# Shaping a minibinder for phosphoribosyl-ATP pyrophosphatase

The surface our binder covered on phosphoribosyl-ATP pyrophosphatase was a helical strip. Walking along it, we met a proline and lysines at one end, glutamates in the middle, and then a greasy stretch of isoleucine, methionine and valines.

Here is the target: MSGFTLSDLERIVDERSKAPPEESWTAKLCAAGQPKAAKKLGEEAIEAVMAAVTGDRDNLTYEAADLLYHLMVVLKIAGIPLQNVMGELERRTAQSGLQEKASR

And here is the 91-residue starting binder: SLEAYLSAPVSPELERRIRGAVHGIASAAIRLIGVIKEKAPNSKKYQAELSALEKNLKDLMAKKTYTLKDLYGVRDLAHGVLDIMDEVFSQ

None of these binders was made or assayed, so every structure and outcome was computed rather than measured.

The binder's fourth helix did most of the touching, from Leu71 on the greasy stretch to Phe89 on target Pro35, with help from Ile25 in its second helix. Each design added a few swaps to the current lead, meaning the best design so far, beginning with the starting binder.

## I25L and L71W

The I25L, L71W variant was predicted to bind far more weakly than the current lead. Binder Ile25 had rested on target Val49, and binder Leu71 on target Met50 and Val53. Afterward, the binder could not be placed reliably. Tryptophan may have been too bulky there, though we cannot separate the swaps, and neither was kept.

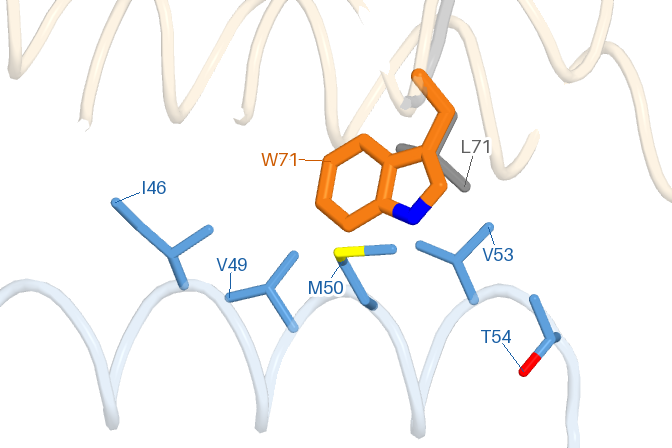
L71W beside target Ile46, Val49, Met50, Val53 and Thr54, with the old side chain gray, the new one orange and the target's residues blue. In every panel, a dashed line is a polar contact in that particular model; the text goes by what most predictions agree on, which may be fewer bonds.

## A21Y, Y72F and D86P

With A21Y, Y72F and D86P in place, the modelled binder fell far behind the current lead. Its Ala21 had grazed target Val49 and Val53, its Tyr72 had leaned on Met50, and its Asp86 had formed a salt bridge with Lys36. No trustworthy bound arrangement remained. Proline removed a charge and may have distorted the fourth helix, while tyrosine at 21 may have crowded the valines.

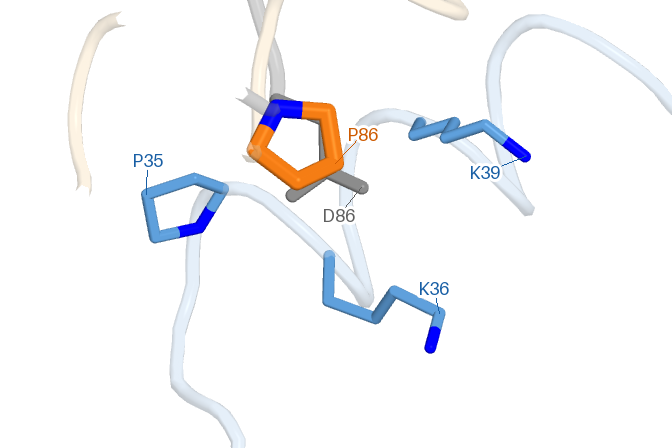
D86P beside target Pro35, Lys36 and Lys39.

## R17I and D83Q

When R17I and D83Q went in, what we saw was looser predicted binding. Binder Ile17 sat more snugly on target Val53 than arginine had. Binder Gln83 escaped aspartate's repulsion from target Glu43, but traded a salt bridge to target Lys39 for a hydrogen bond. Perhaps that charge pair was worth more than the gains, though losing arginine could also have mattered.

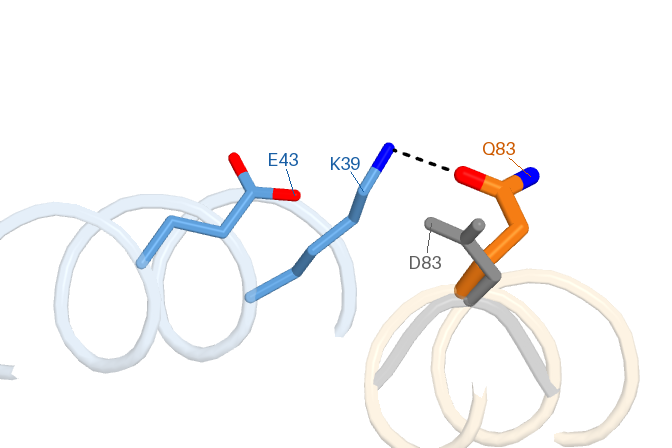
D83Q beside target Lys39 and Glu43.

## Y72F and L82K

The Y72F, L82K variant showed much weaker computed binding than the current lead. Binder Tyr72 had covered target Met50, and binder Leu82 had lain across target Lys39, Gly42 and Glu43. The new complex was too uncertain to read. Glycine leaves a hollow on a helix that leucine can fill, and burying a charge there was plausibly costly, although Y72F may have contributed.

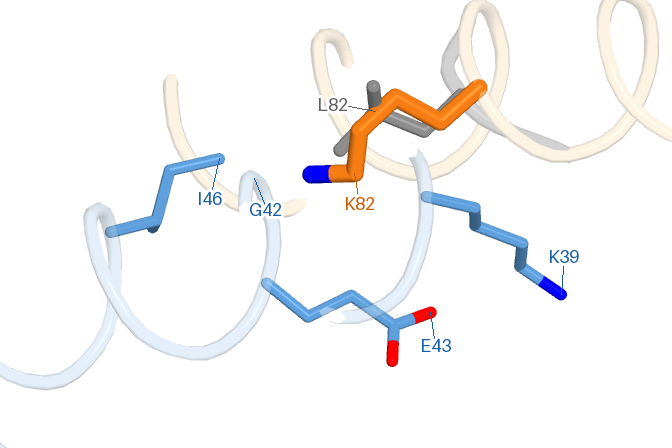
L82K beside target Lys39, Gly42, Glu43 and Ile46.

## P41K and H79F

With P41K and H79F in place, the binder was predicted to outperform the current lead. Binder His79 had rested only on target Glu43, whereas phenylalanine also reached Ile46 and Glu47. Elsewhere, binder Arg17 gained a hydrogen bond to the backbone of target Val53.

Binder position 41, in a loop, made no lasting contact either way. So the likelier contributor was the nonpolar ring, which could cover both isoleucine and the carbon stems of the glutamates. Both swaps were carried forward.

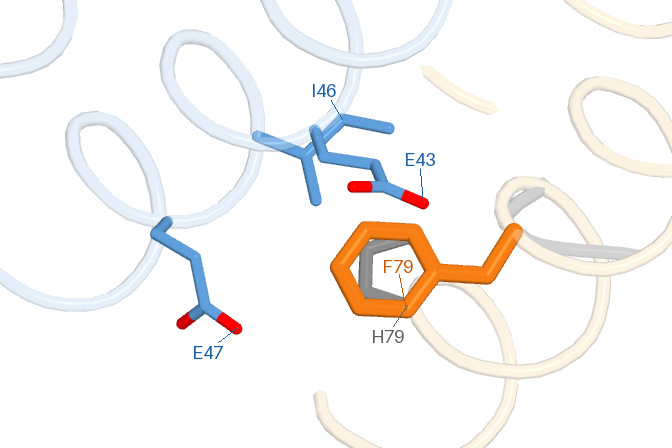
H79F beside target Glu43, Ile46 and Glu47.

## V35A and D86E

Introducing V35A and D86E gave us tighter predicted binding. Binder Asp86 had lain against target Lys36 and Lys39, pairing its charge with Lys36. Glutamate still touched both, added Pro35 and moved the salt bridge to Lys39. Its extra carbon probably improved the reach, though binder position 35, with no stable target contact, might have helped indirectly. This design became the current lead.

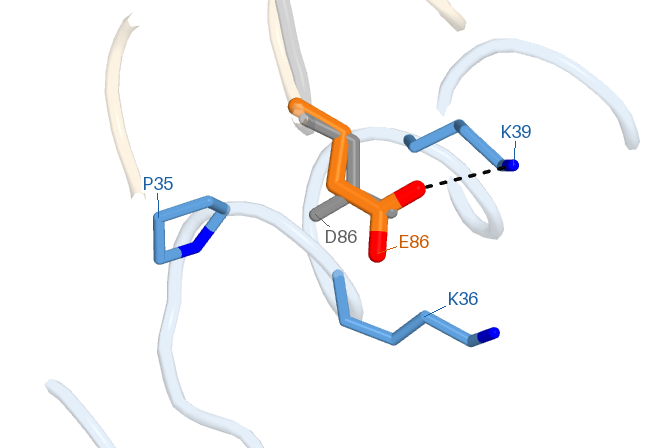
D86E beside target Pro35, Lys36 and Lys39.

## R75K and F79K

The R75K, F79K variant was expected to bind more weakly than the current lead. By now binder Arg75 had a salt bridge to target Glu47 as well as resting on Ile46 and Met50, and lysine kept only the packing. Binder Lys79 took over the bridge but gave up Ile46, and binder Leu82 slipped off target Lys39. Apparently a replacement charge pair could not repay what was lost.

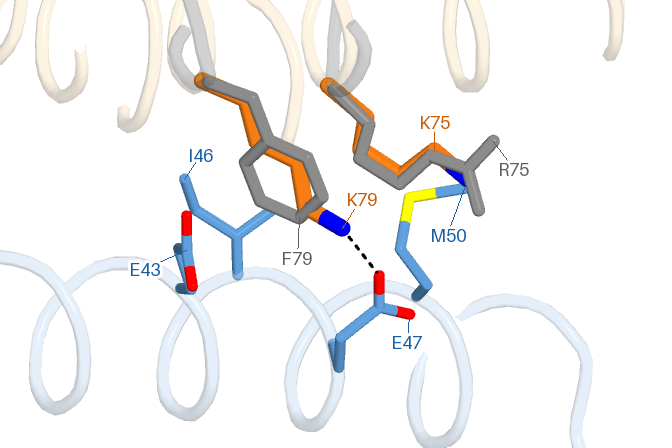
R75K and F79K beside target Glu43, Ile46, Glu47 and Met50.

## R17A, A21K and L71A

With R17A, A21K and L71A in place, the binder heavily underperformed the current lead in the prediction. No dependable complex emerged. The alanines removed the side chains that had hydrogen-bonded to target Val53 and covered Met50 and Val53, while binder Lys21 put a long, charged group where alanine had skimmed the target's valines. Any of these could have unseated that end.

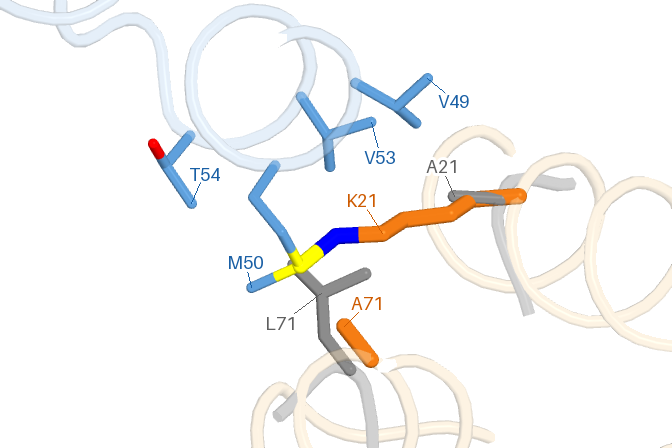
A21K and L71A beside target Val49, Met50, Val53 and Thr54.

## K45D and T65K

When K45D and T65K went in, predicted binding held about steady. Binder position 45 sat in the third helix and 65 in a loop, and neither engaged the target consistently before or after. Binder Leu82 lost its contact with target Lys39 at no evident cost. The current lead stayed.

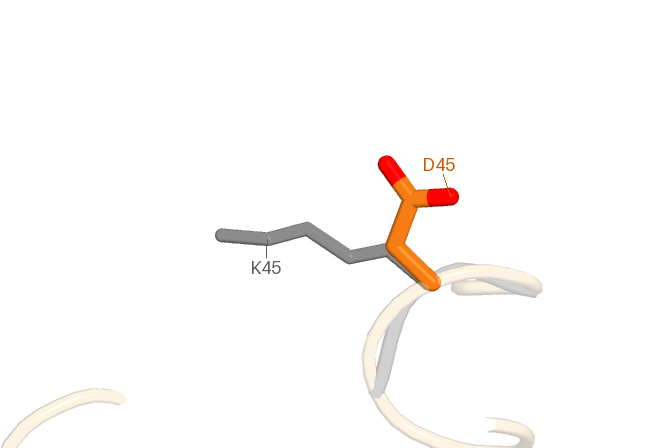
K45D, with no target residue near enough to draw.

## L57F and T65K

The L57F, T65K variant showed computed binding on par with the current lead. Neither binder position 57, in the third helix, nor 65 held on to the target in either form. Binder Ile25 left target Val49 and binder Leu82 left target Lys39, so individual contacts could evidently lapse without much consequence. These swaps were not retained.

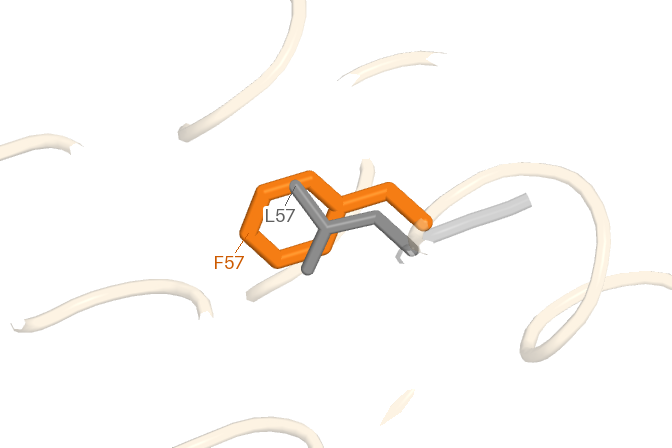
L57F, with no target residue close enough to show.

## R17F and R75I

Carrying R17F and R75I, the binder was predicted to trail the current lead by a wide margin. Binder Phe17 only brushed target Val53, without the hydrogen bond. Binder Ile75 still covered target Ile46 and Met50 but could not pair with Glu47. Binder Leu71 and Leu82 also lost target Met50 and Lys39, respectively. Even beside a greasy patch, the arginines' polar tips seemed to matter.

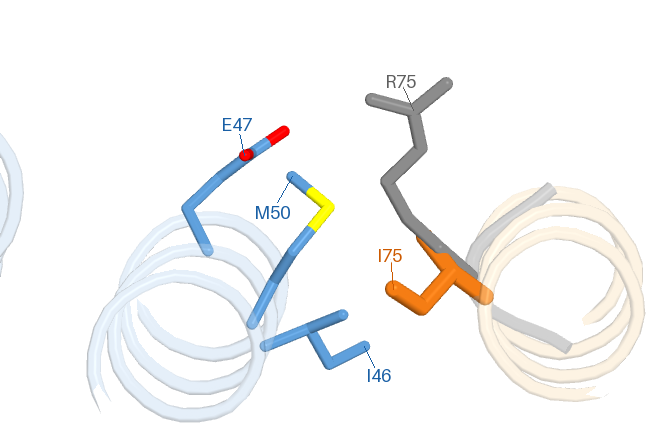
R75I beside target Ile46, Glu47 and Met50.

## F79I and E86Y

Introducing F79I and E86Y gave looser modelled binding. Binder Ile79 merely skimmed target Glu43, Ile46 and Glu47, where the ring had sat firmly. Binder Tyr86 kept glutamate's neighbors but lost its salt bridge to target Lys39, which binder Leu82 also let go. Shorter reach at one site and missing charge at the other were both plausible causes.

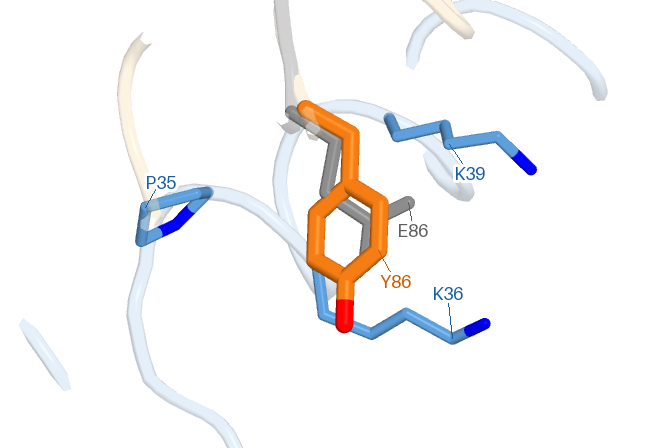
E86Y beside target Pro35, Lys36 and Lys39.

## R17L and L71I

The R17L, L71I variant was predicted to bind far more weakly than the current lead. Binder Leu17 lost the hydrogen bond and hardly reached target Val53, while binder Ile71 kept target Met50 but dropped Val53. Binder Leu82 again left target Lys39. Both swaps loosened the hold on the same valine, which may explain the size of the loss.

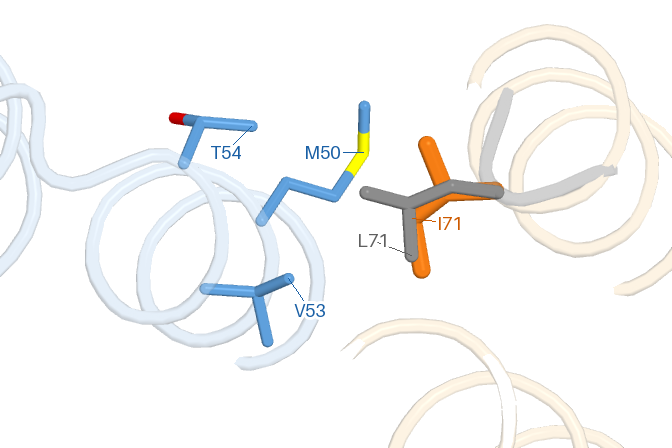
L71I beside target Met50, Val53 and Thr54.

## A35K, R75K and F79K

With A35K, R75K and F79K in place, the modelled binder underperformed the current lead. As before, the salt bridge to target Glu47 passed from binder position 75 to 79, the ring's cover of target Ile46 vanished, and binder Leu82 left target Lys39. Binder Lys35 found no steady partner on the target and did not rescue the pair.

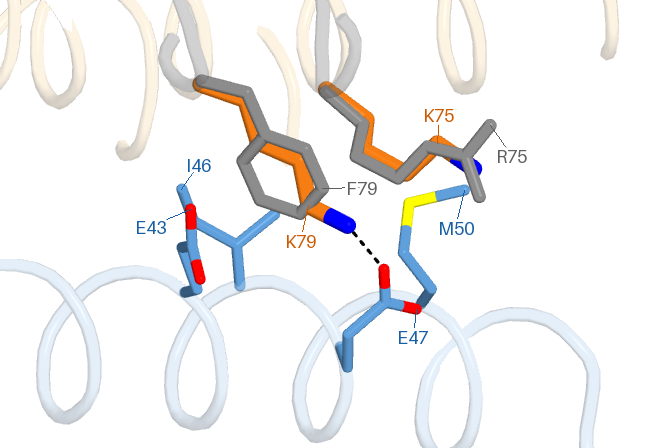
F79K and R75K beside target Glu43, Ile46, Glu47 and Met50.

## A21W and S90Y

When A21W and S90Y went in, what we saw was much looser predicted binding. Binder Ala21 had lightly touched target Val49 and Val53, and binder Ser90 had just reached target Pro35. With large rings at both ends, no convincing placement was found. A light contact need not mean spare room, and either ring may have collided with its neighbors.

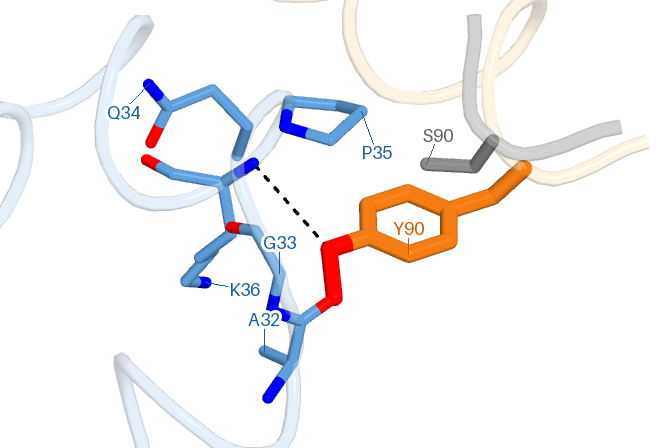
S90Y beside target Ala32, Gly33, Gln34, Pro35 and Lys36.

## L14I and D83Y

The L14I, D83Y variant showed weaker computed binding than the current lead. Binder Leu14, in the second helix, had pressed on target Val53, which isoleucine only grazed. Binder Tyr83 gave up the salt bridge and scarcely met target Lys39. Binder Arg17 also exchanged its hydrogen bond to Val53 for simple packing, so the loss could have come from either end.

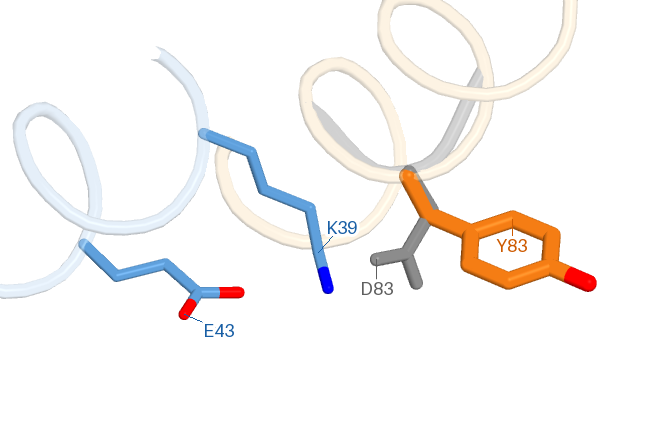
D83Y beside target Lys39 and Glu43.

## L82V and D83L

With L82V and D83L in place, the binder was expected to fall far short of the current lead. Binder Val82 kept target Lys39 but no longer reached Gly42 or Glu43. Binder Leu83 lay against that lysine with no charge to offer. Uncovering the glycine and breaking the salt bridge probably compounded each other.

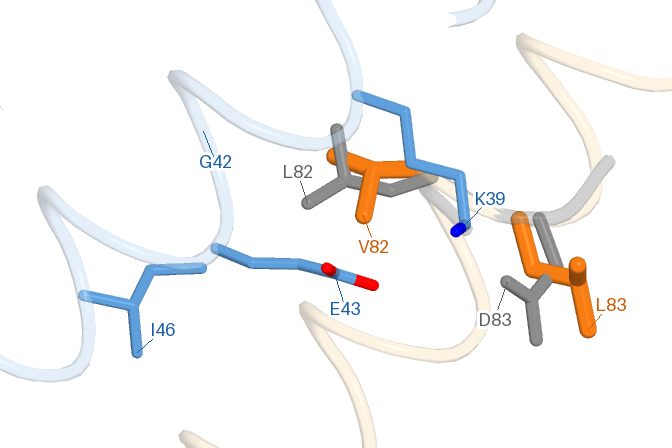
L82V and D83L beside target Lys39, Gly42, Glu43 and Ile46.

## K39R, K45D and T67V

Introducing K39R, K45D and T67V gave tighter predicted binding. This Lys39 was the binder's own, in its second helix, with 45 in its third helix and 67 in a loop. None had a lasting target contact before or after, so the contacts did not explain the gain. All three swaps were kept.

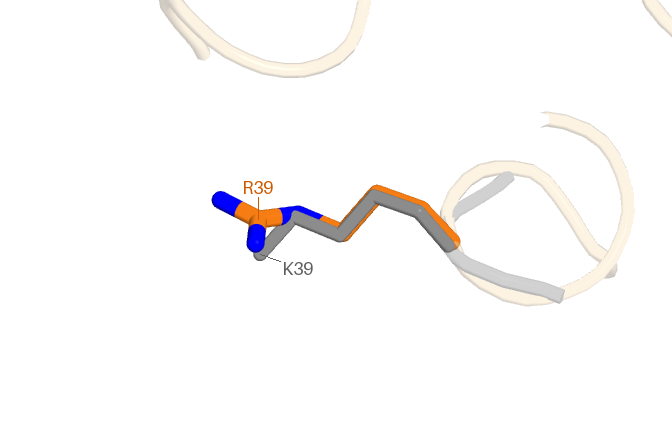
The binder's K39R, with no target residue near enough to draw.

## P41K, H79F, V35A, D86E, K39R, K45D and T67V together

That last design was the best overall, and it was predicted to bind far better than the start.

Here is its sequence: SLEAYLSAPVSPELERRIRGAVHGIASAAIRLIGAIKERAKNSKDYQAELSALEKNLKDLMAKKTYVLKDLYGVRDLAFGVLDIMEEVFSQ

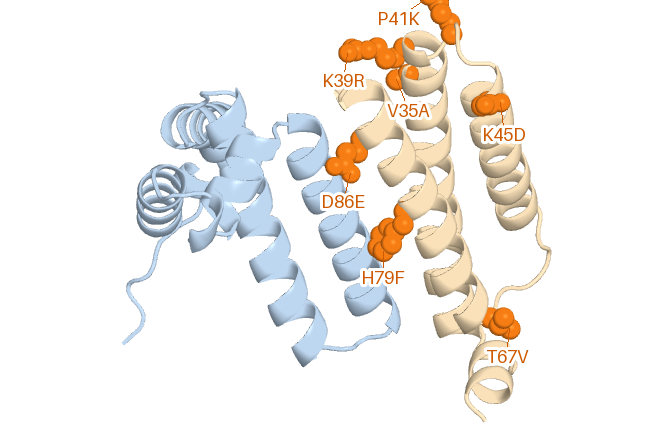
The whole final complex, with the target pale blue, the binder pale orange and the side chains that differ from the start as orange spheres.

So what did this target want? At its lysine end, the predictions favored acidic binder residues, Asp83 and Glu86, both paired with target Lys39. Alongside them, binder Met85 covered target Ala38 and Lys39, and binder Phe89 covered Pro35, though neither was varied. In the middle, the predictions favored nonpolar side chains with reach: binder Leu82 over target Gly42, and binder Phe79 across target Glu43, Ile46 and Glu47.

Toward the greasy end, they favored the binder's arginines, with Arg75 bridging to target Glu47 and Arg17 bonding to the backbone of Val53. Binder Ile25 and Tyr72 supplied packing on target Ile46, Val49 and Met50. Binder Leu71 was not among the final model's main contacts, but every design that replaced it fared far worse in the predictions.

The predictions disfavored designs with bulk at binder position 21, lysine or isoleucine at 75 or 79, lysine or valine at 82, or no negative charge at 83 or 86. Because the swaps came in groups, each preference remained an inference, but together they pointed to close nonpolar packing along the target helix, with polar anchors at both ends.